Interviewer: What chemical problem does this site pose?

Designer: The target is an Hpt domain-containing protein from Polaromonas. Its helices expose leucine, methionine and aromatic side chains right beside charged ones, so a nanobody has to cover greasy surface while accommodating polar neighbors. All structures and binding effects here are computed, not measured.

Interviewer: The target sequence is: MSRSRLELLQFMEAQRADYRRTLPEKMTQIEALWHDAQQAGEAPDKLGALERLAHSLHGTAGTYGFRDLSHAGHALELAVRALMDAGAAPTGAQQLQITQAINAVRLSLPSQSPLTLP

The starting nanobody is: EVQLVESGGGLVRAGGSLRLSCAASLRGYTFNDLFLGWFRQDPGKEREFVAAILVSNGATSYPDSVKGRFTISKDNARNAVYLQMNNLKPEDTAVYYCAVIEFPGPGTVEASYWGQGTQVTVSS

The two are predicted to dock like this:
């Protein structure tokens, strides 16, 4: 590996590590937004914020090579978008779909690896 | 799909400055999600990393050979990145390419969607 390619790789690994450290807070934000979206009078704003966060997660995690996380973010984005497009209170099936998508994001976090848990 | 087009190369005397531009035409990608970089190549040699930017957070990286002289920057509104090259030296003479930097997994970095390149010539 050339010296300049090694320096580029080291830069990219550092950026990936920094991004990984932001993920617990993003997960907390996702859970809070979904909780708040189910409260009276909050749903449109909170669903919009959740959709944007899921969209950003899909793109950014993919850029850093977290493929499972990126796919889970995309699934969440689509589920939230479908609820927003329906324009009505979520059905039990829609609530389950979003809850399952949020669980998939949680399980895809790199810090969830069983090999590194204390 | 990404298409990158470099511009701004030319002939300059040692100590001078040039500003290169890289315009991106995107299909299926969001500019803010890209890692973009500048690379340069002398005839008969492999392409050398010169500058990188992570568009989402603006983080940059440079090899020691250009640190303090070259600056990469971005313009999200124009889907473009730039390379400001100051205090140019004859050894900076090369074809300069813009590329998407990909990180397919740990320990691996790749560059793709190379532009056609723009010639920079620094005379003594």
């Amino acid at each position: 590996m050339s010296r300049s390619r090694l320096e580029l790789l080291q830069f990219m690994e550092a950026q990936r590590a920094d991004y990984r450290r932001t993920l617990p807070e993003k997960m907390t934000q996702i859970e809070a937004l979904w909780h708040d979206a189910q409260q009276a009078g909050e749903a449109p704003d909170k669903l919009g914020a959740l959709e944007r966060l899921a969209h950003s997660l899909h793109g950014t995690a993919g850029t850093y090579g977290f493929r499972d996380l990126s796919h889970a973010g995309h699934a969440l984005e689509l589920a939230v978008r479908a609820l927003m497009d329906a324009g009505a209170a979520p059905t039990g099936a829609q609530q389950l779909q979003i809850t399952q998508a949020i669980n998939a994001v949680r399980l895809s976090l790199p810090s969830q690896s069983p090999l590194t848990l204390p | 799909e990404v298409q990158l087009v470099e511009s701004g190369g030319g002939l300059v005397r040692a100590g001078g400055s040039l500003r290169l531009s890289c315009a991106a035409s995107l299909r299926g990608y969001t500019f803010n999600d890209l890692f973009l970089g500048w690379f340069r190549q002398d005839p008969g040699k492999e392409r050398e990393f010169v500058a990188a930017i992570l568009v989402s957070n603006g983080a940059t990286s440079y090899p020691d050979s250009v640190k303090g002289r070259f600056t990469i920057s971005k313009d999200n509104a124009r889907n473009a990145v730039y390379l400001q090259m100051n205090n140019l030296k004859p050894e900076d003479t090369a074809v300069y390419y813009c590329a998407v930097i990909e990180f397919p997994g740990p320990g691996t970095v790749e560059a793709s969607y190379w532009g056609q390149g723009t010639q920079v010539t620094v005379s003594s």

How do they meet?

Designer: Its three binding loops, the CDRs, and part of its framework lie against the target, notably at Leu8, Phe11, Met12 and Tyr64. Numbering runs sequentially along each chain, with no antibody scheme. Every swap is in the binder, and each mutant is compared with the baseline, the best design so far.

Interviewer: What do Leu36Ile, Ser56Arg and Thr108Glu do together?

Designer: Leu36 has no stable contact, Ser56 grazes target Tyr64, and Thr108 grazes target Leu9. Computed binding holds level, so the baseline stays. Arg56 skims target Thr60 and Glu108 skims target Leu9 and Glu13, probably too lightly to matter.

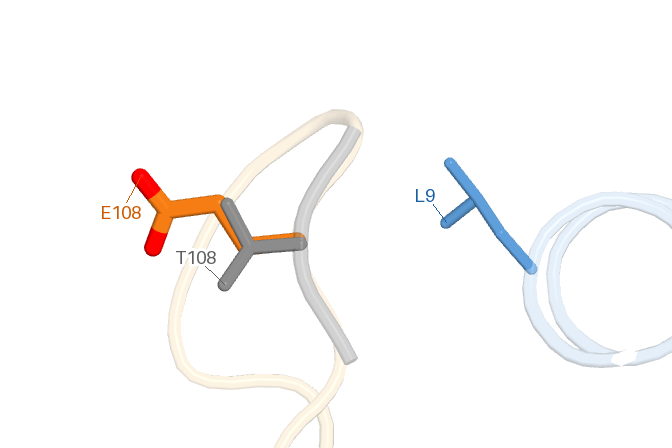
Thr108Glu near target Leu9, with the old side chain gray, the new one orange and target residues blue. Here and below, any dashes link polar atoms that lie close in one sampled model; only those that persist from model to model count as bonds in the text.

Interviewer: And Val109Asp, in CDR3?

Designer: Val109 packs against target Leu8 and Leu9 and makes a backbone hydrogen bond to target Arg5. Predicted affinity is higher, and this becomes the baseline. Yet Asp109 has no lasting contact, binder Ile101 leaves target Leu8, and binder Gly107 loses its bond to target Glu13. The contacts don't explain the gain.

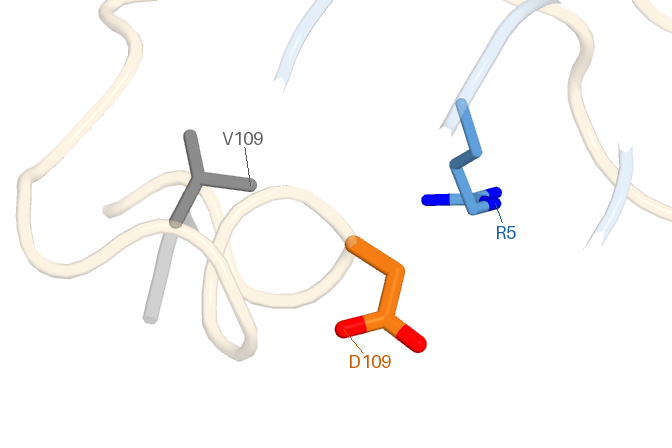
Val109Asp near target Arg5, with the old binder laid onto the new pose.

Interviewer: What about Thr30Ile, Ile101Ser and Thr108Ser?

Designer: Thr30 brushes target His55, Ile101 rests on target Met12, and Thr108 now touches nothing consistently. This mutant is much less likely to bind, by the model. Ser101 hardly reaches Met12, and the other two make no stable contact. I suspect the lost hydrophobic cover, though no swap is isolated.

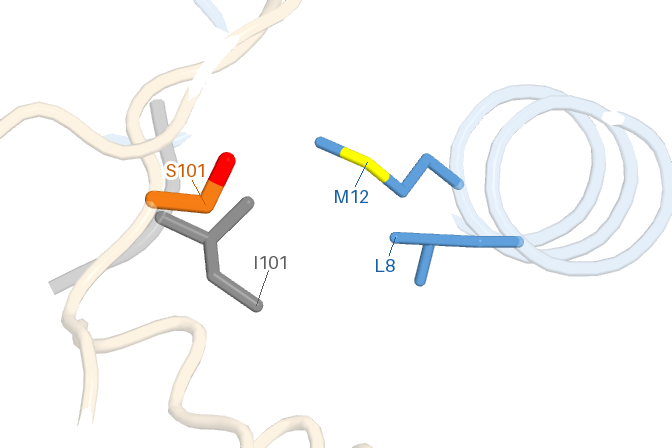
Ile101Ser with target Leu8 and Met12.

Interviewer: Suppose we take Phe35Leu, Phe103Ile and Asp109Ser.

Designer: Phe35 covers target Phe11 and Met12, Phe103 lies against target Met12, Arg16, Thr63 and Tyr64, and Asp109 is free of the target. The predicted effect is negative. Leu35 loses Phe11, while Ile103 keeps most partners and bonds to Thr63 backbone to backbone. Ser109 stays free. Smaller aliphatic groups may fill this surface less well than rings.

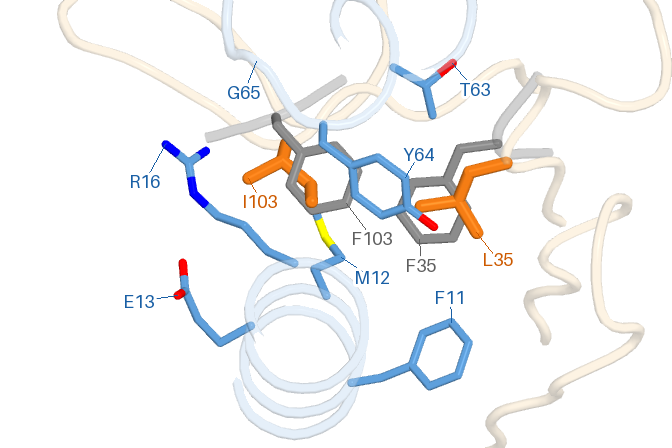
Phe103Ile and Phe35Leu with target Phe11, Met12, Arg16 and Tyr64.

Interviewer: And Thr108Ser alone?

Designer: Thr108 has no regular partner. Predicted affinity is unchanged, and serine finds no partner either. That points to positions 30 or 101 for the large drop earlier.

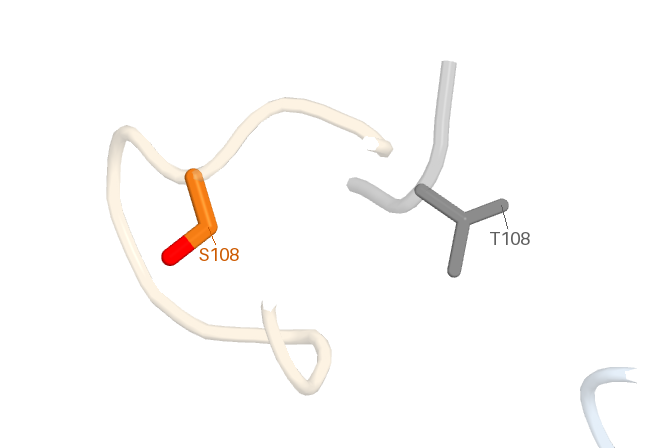
Thr108Ser, with the old binder laid onto the new pose and no target residue close enough to draw.

Interviewer: How about Thr60Val with Gly105Ala?

Designer: Binder Thr60 just reaches target Phe11, and Gly105 makes no stable contact. The predicted effect is neutral. Val60 is equally marginal and Ala105 stays clear, so the added hydrophobic surface apparently goes unused.

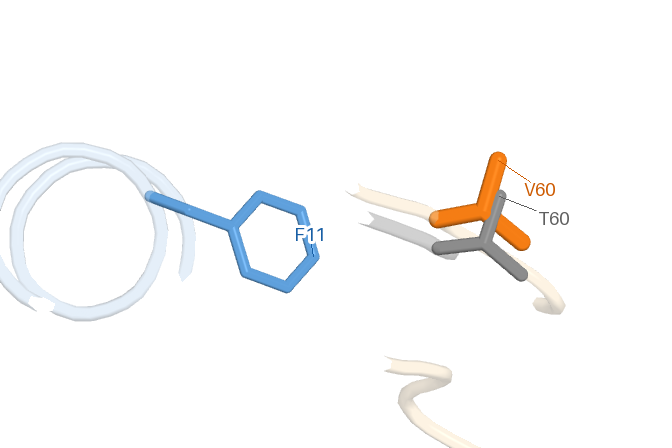
Thr60Val beside target Phe11.

Interviewer: Take Asp33His, Ser61Phe and Phe103Glu.

Designer: Asp33 sits on target Gly59, with a backbone hydrogen bond to target Thr63. Ser61 meets target Phe11, and Phe103 occupies the patch around target Met12 and Tyr64. Computed binding goes down. His33 and Phe61 both reach more of the target, and Glu103 forms a salt bridge with target Arg16 but abandons Met12. The charge pair may be a poor trade for the ring, though either other swap could contribute.

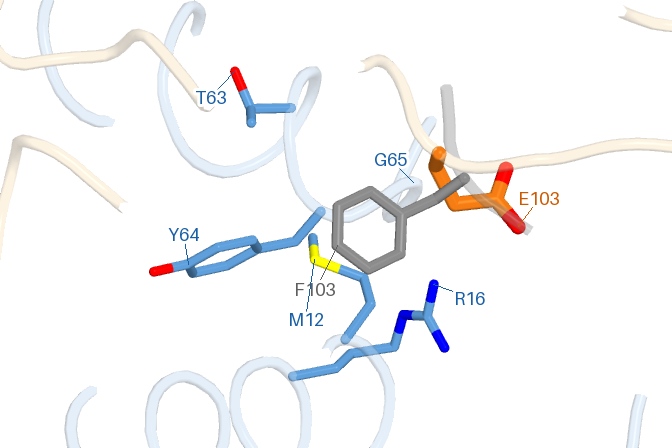
Phe103Glu with target Met12, Arg16 and Tyr64.

Interviewer: What comes of Asp33Asn, Ala59Asn and Glu102Leu?

Designer: Asp33 has those same partners, Ala59 leans on target Phe11, and Glu102 brushes target Met12. The mutant is about as likely to bind as the baseline, by the model. Asn33 preserves the contacts, Leu102 remains peripheral, and Asn59 adds a hydrogen bond to target Gln15. That bond may merely replace one to water.

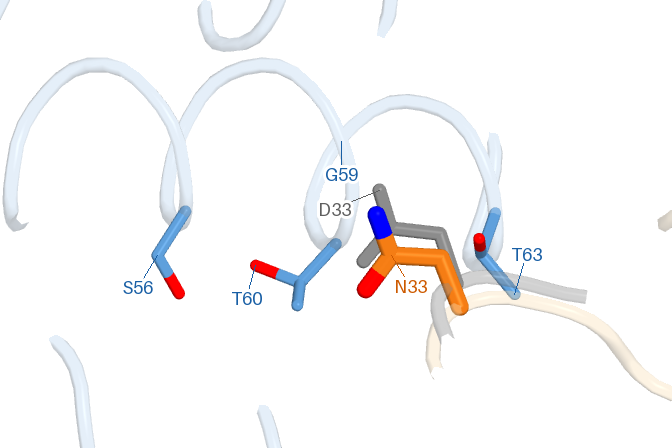
Asp33Asn with target Gly59, Thr60 and Thr63.

Interviewer: And Asp33Leu with Ser56Leu?

Designer: Asp33 still sits by target Gly59 and Thr63, while binder Ser56 grazes target Tyr64. Computed binding goes up, and both leucines enter the baseline. Each packs against target Thr60, Leu33 keeps the backbone bond, and binder Pro104 now meets target Met12. Nonpolar side chains plausibly suit the exposed glycine backbone and threonine methyl group, but I can't divide the credit.

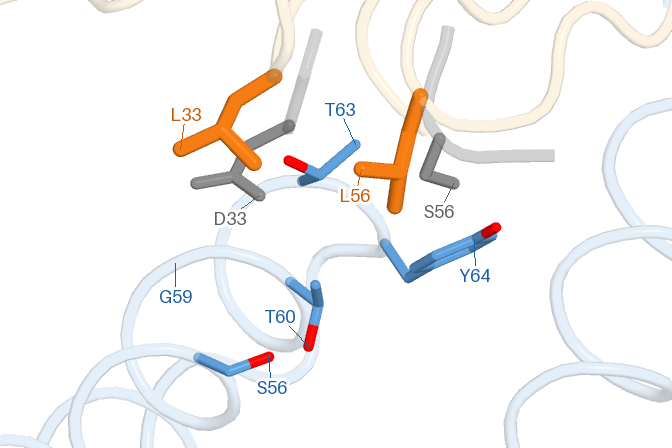
Asp33Leu and Ser56Leu with target Gly59, Thr60, Thr63 and Tyr64.

Interviewer: What happens with Leu54Met and Gly105Asn?

Designer: Leu54 lies against target Gln15 and Tyr64, and Gly105 has no partner. Predicted affinity hardly moves. Met54 keeps both contacts and adds target Phe11, Asn105 stays clear, and binder Leu56 slips off target Thr60. Methionine seems a fair substitute for leucine.

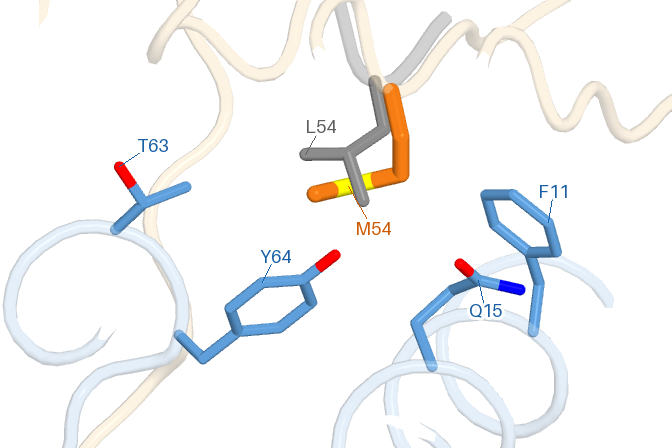
Leu54Met with target Phe11, Gln15 and Tyr64.

Interviewer: Consider Leu33Asp, Phe35Met and Phe103Ser.

Designer: Leu33 covers target Gly59 and Thr60, and both phenylalanines press on target Met12 and its neighbors. The predicted effect is strongly negative. Asp33 and Met35 keep their partners, but Ser103 gives up Met12 while hydrogen-bonding to target Arg16 and Thr63. Binder Leu56 and Asn57 also lose their contacts. New polar bonds probably cannot repay so much lost hydrophobic bulk.

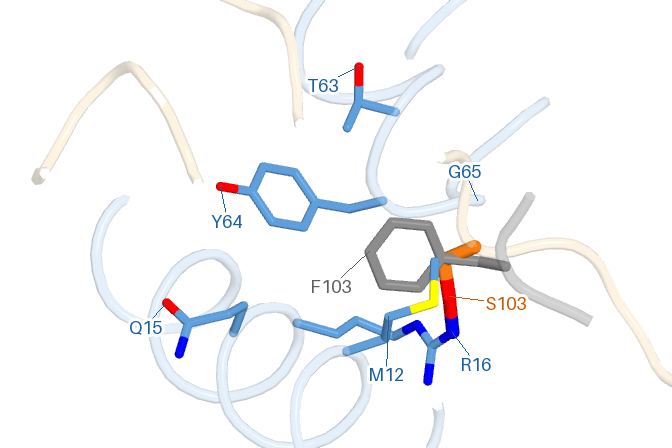
Phe103Ser with target Met12, Arg16, Thr63 and Tyr64.

Interviewer: What about Pro104Ala, Thr108Ser and Glu110Thr?

Designer: Pro104 touches target Met12, Thr108 is free, and Glu110 forms a salt bridge with target Arg5. Computed binding stays about the same. All three replacements merely skim the target, so the bridge and the proline contact look dispensable here.

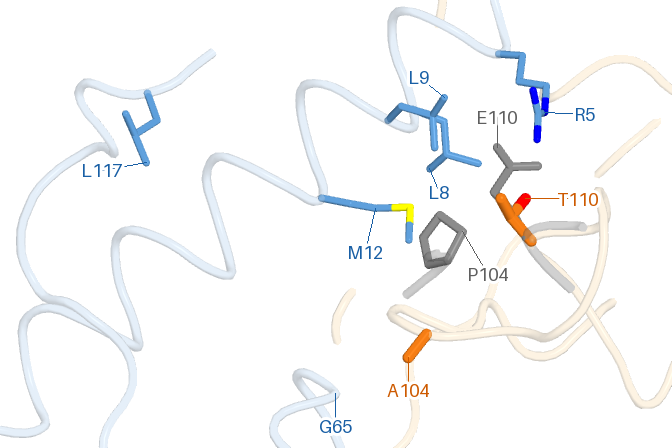
Glu110Thr and Pro104Ala with target Arg5, Leu8, Leu9, Met12 and Gly65.

Interviewer: And Phe35Ile, Leu56Lys and Gly105Asn?

Designer: Phe35 spans target Phe11 and Met12, Leu56 rests on target Thr60, and Gly105 is free. Predicted affinity is much lower. Ile35 loses Phe11, Lys56 hardly reaches Thr60, and Asn105 grazes target Arg67. Binder Leu33, Leu54 and Asn57 each lose a contact too. Asn105 was tolerated earlier, so I suspect the missing ring or the lysine of unsettling the loops.

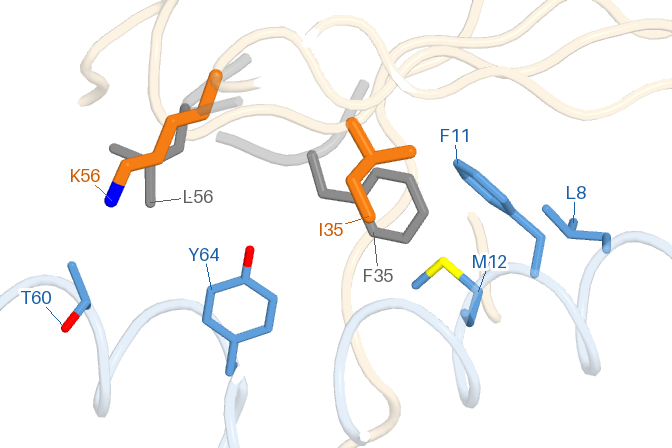
Phe35Ile and Leu56Lys with target Phe11, Met12 and Thr60.

Interviewer: What does Asp109Val do by itself?

Designer: Asp109 has no stable contact. With valine back, the design is less likely to bind, by the model. Val109 packs against target Leu8, Leu9 and Met12, and binder Gly107 regains its bond to target Glu13, while binder Pro104 leaves Met12. This agrees with the earlier swap at 109, but again the contacts don't explain it.

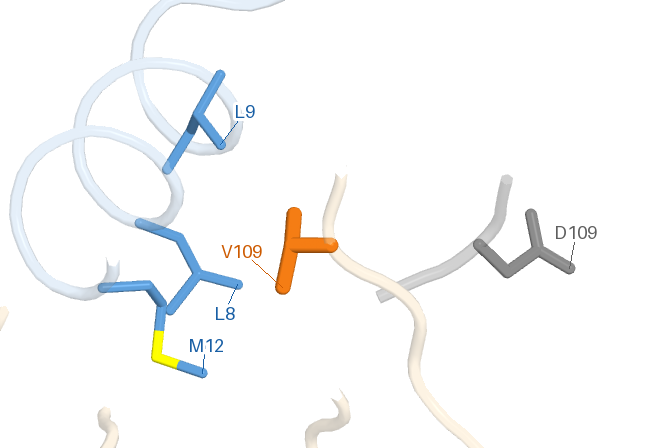
Asp109Val with target Leu8, Leu9 and Met12, the old binder laid onto the new pose.

Interviewer: And Ala59Phe?

Designer: Ala59 leans on target Phe11. There is no appreciable predicted effect. The ring keeps that contact and adds target Gln15, so this position seems to have spare room without rewarding bulk.

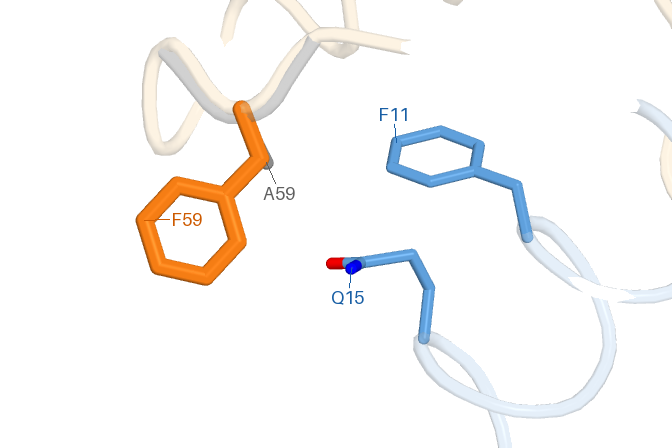
Ala59Phe with target Phe11 and Gln15.

Interviewer: How do Asn57Ser and Phe103Pro fare?

Designer: Asn57 hydrogen-bonds to target Gln15, and Phe103 contacts target Met12, Arg16, Thr63 and Tyr64. Down goes computed binding. Ser57 loses the bond, and Pro103 touches only target Tyr64 and Gly65, although binder Pro104 picks up Arg16. Either shortened side chain could be responsible.

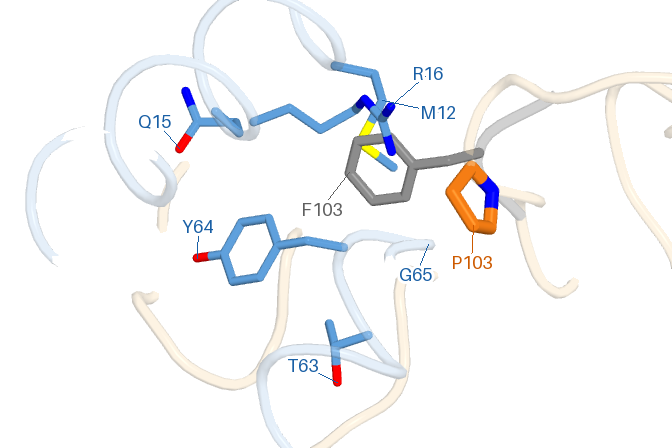
Phe103Pro with target Met12, Arg16, Tyr64 and Gly65.

Interviewer: What about Pro104Ala, Thr108Ser and Asp109Val together?

Designer: Pro104 touches target Met12, and the other two have no regular partners. The predicted effect is positive, making this the baseline. Val109 covers target Leu8, Leu9 and Met12 and bonds through its backbone to target Arg5. Ala104 is free and Ser108 grazes Leu9. Binder Phe35 gains target Gln15 and Thr63, binder Ala52 gains target Phe11, and binder Leu56 leaves target Thr60. Valine alone was unfavorable, and the other two swaps were neutral alongside Glu110Thr, so they seem to depend on each other. Perhaps removing the rigid proline lets CDR3 seat valine better.

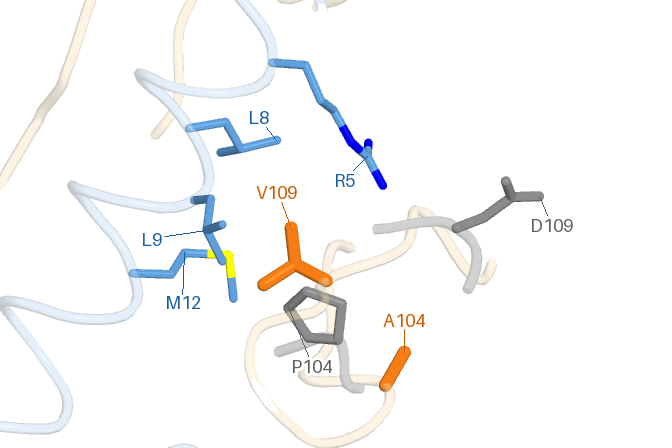
Asp109Val and Pro104Ala with target Arg5, Leu8, Leu9 and Met12, the old binder laid onto the new pose.

Interviewer: And Leu33Asn?

Designer: Leu33 packs against target Gly59 and Thr60 and bonds through its backbone to target Thr63. Predicted affinity is lower. Asn33 keeps the bond but loses the packing, which suggests that leucine's nonpolar side chain contributes in its own right.

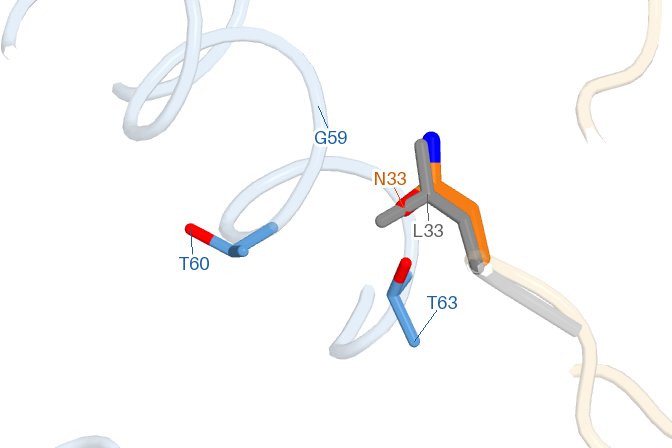
Leu33Asn with target Gly59, Thr60 and Thr63.

Interviewer: Which design comes out best overall?

Designer: The one carrying Asp33Leu, Ser56Leu, Pro104Ala and Thr108Ser, with Val109 restored. It is far more likely to bind than the start, by the model, and its predicted interface is confident.

Its sequence is: EVQLVESGGGLVRAGGSLRLSCAASLRGYTFNLLFLGWFRQDPGKEREFVAAILVLNGATSYPDSVKGRFTISKDNARNAVYLQMNNLKPEDTAVYYCAVIEFAGPGSVEASYWGQGTQVTVSS

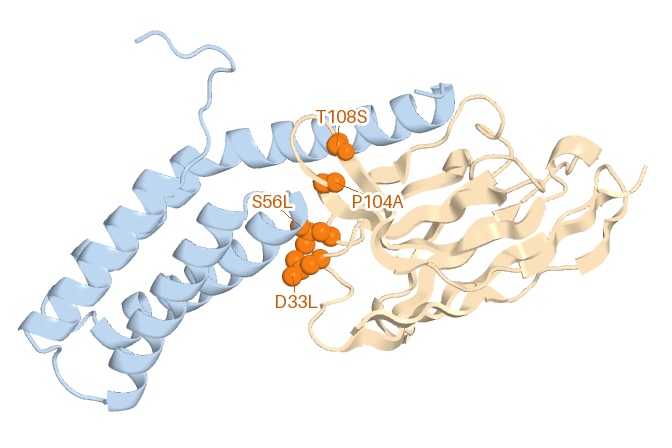
The whole final complex, target pale blue and binder pale orange, with side chains that differ from the start as orange spheres.

Interviewer: So what does this target want from a binder?

Designer: The predictions favor broad hydrophobic cover. Keep binder Phe35 over target Phe11 and Met12, Phe103 against target Met12, Arg16 and Tyr64, and Ile101 on target Leu8 and Met12. Every mutant replacing one of these lowers computed binding, though always alongside other swaps. Framework Phe39 and Phe49 also cover target Leu8, but are untested.

The predictions also favor leucine at binder position 33, over target Gly59 and Thr60, and accept leucine or methionine at 54. Binder Asn57 supplies a hydrogen bond to target Gln15. Valine at 109 is favored only in the loop carrying Ala104 and Ser108.

Avoid trading central hydrophobic side chains for small or charged ones, even to gain a salt bridge, and expect little from added bulk at tolerant positions such as binder 59.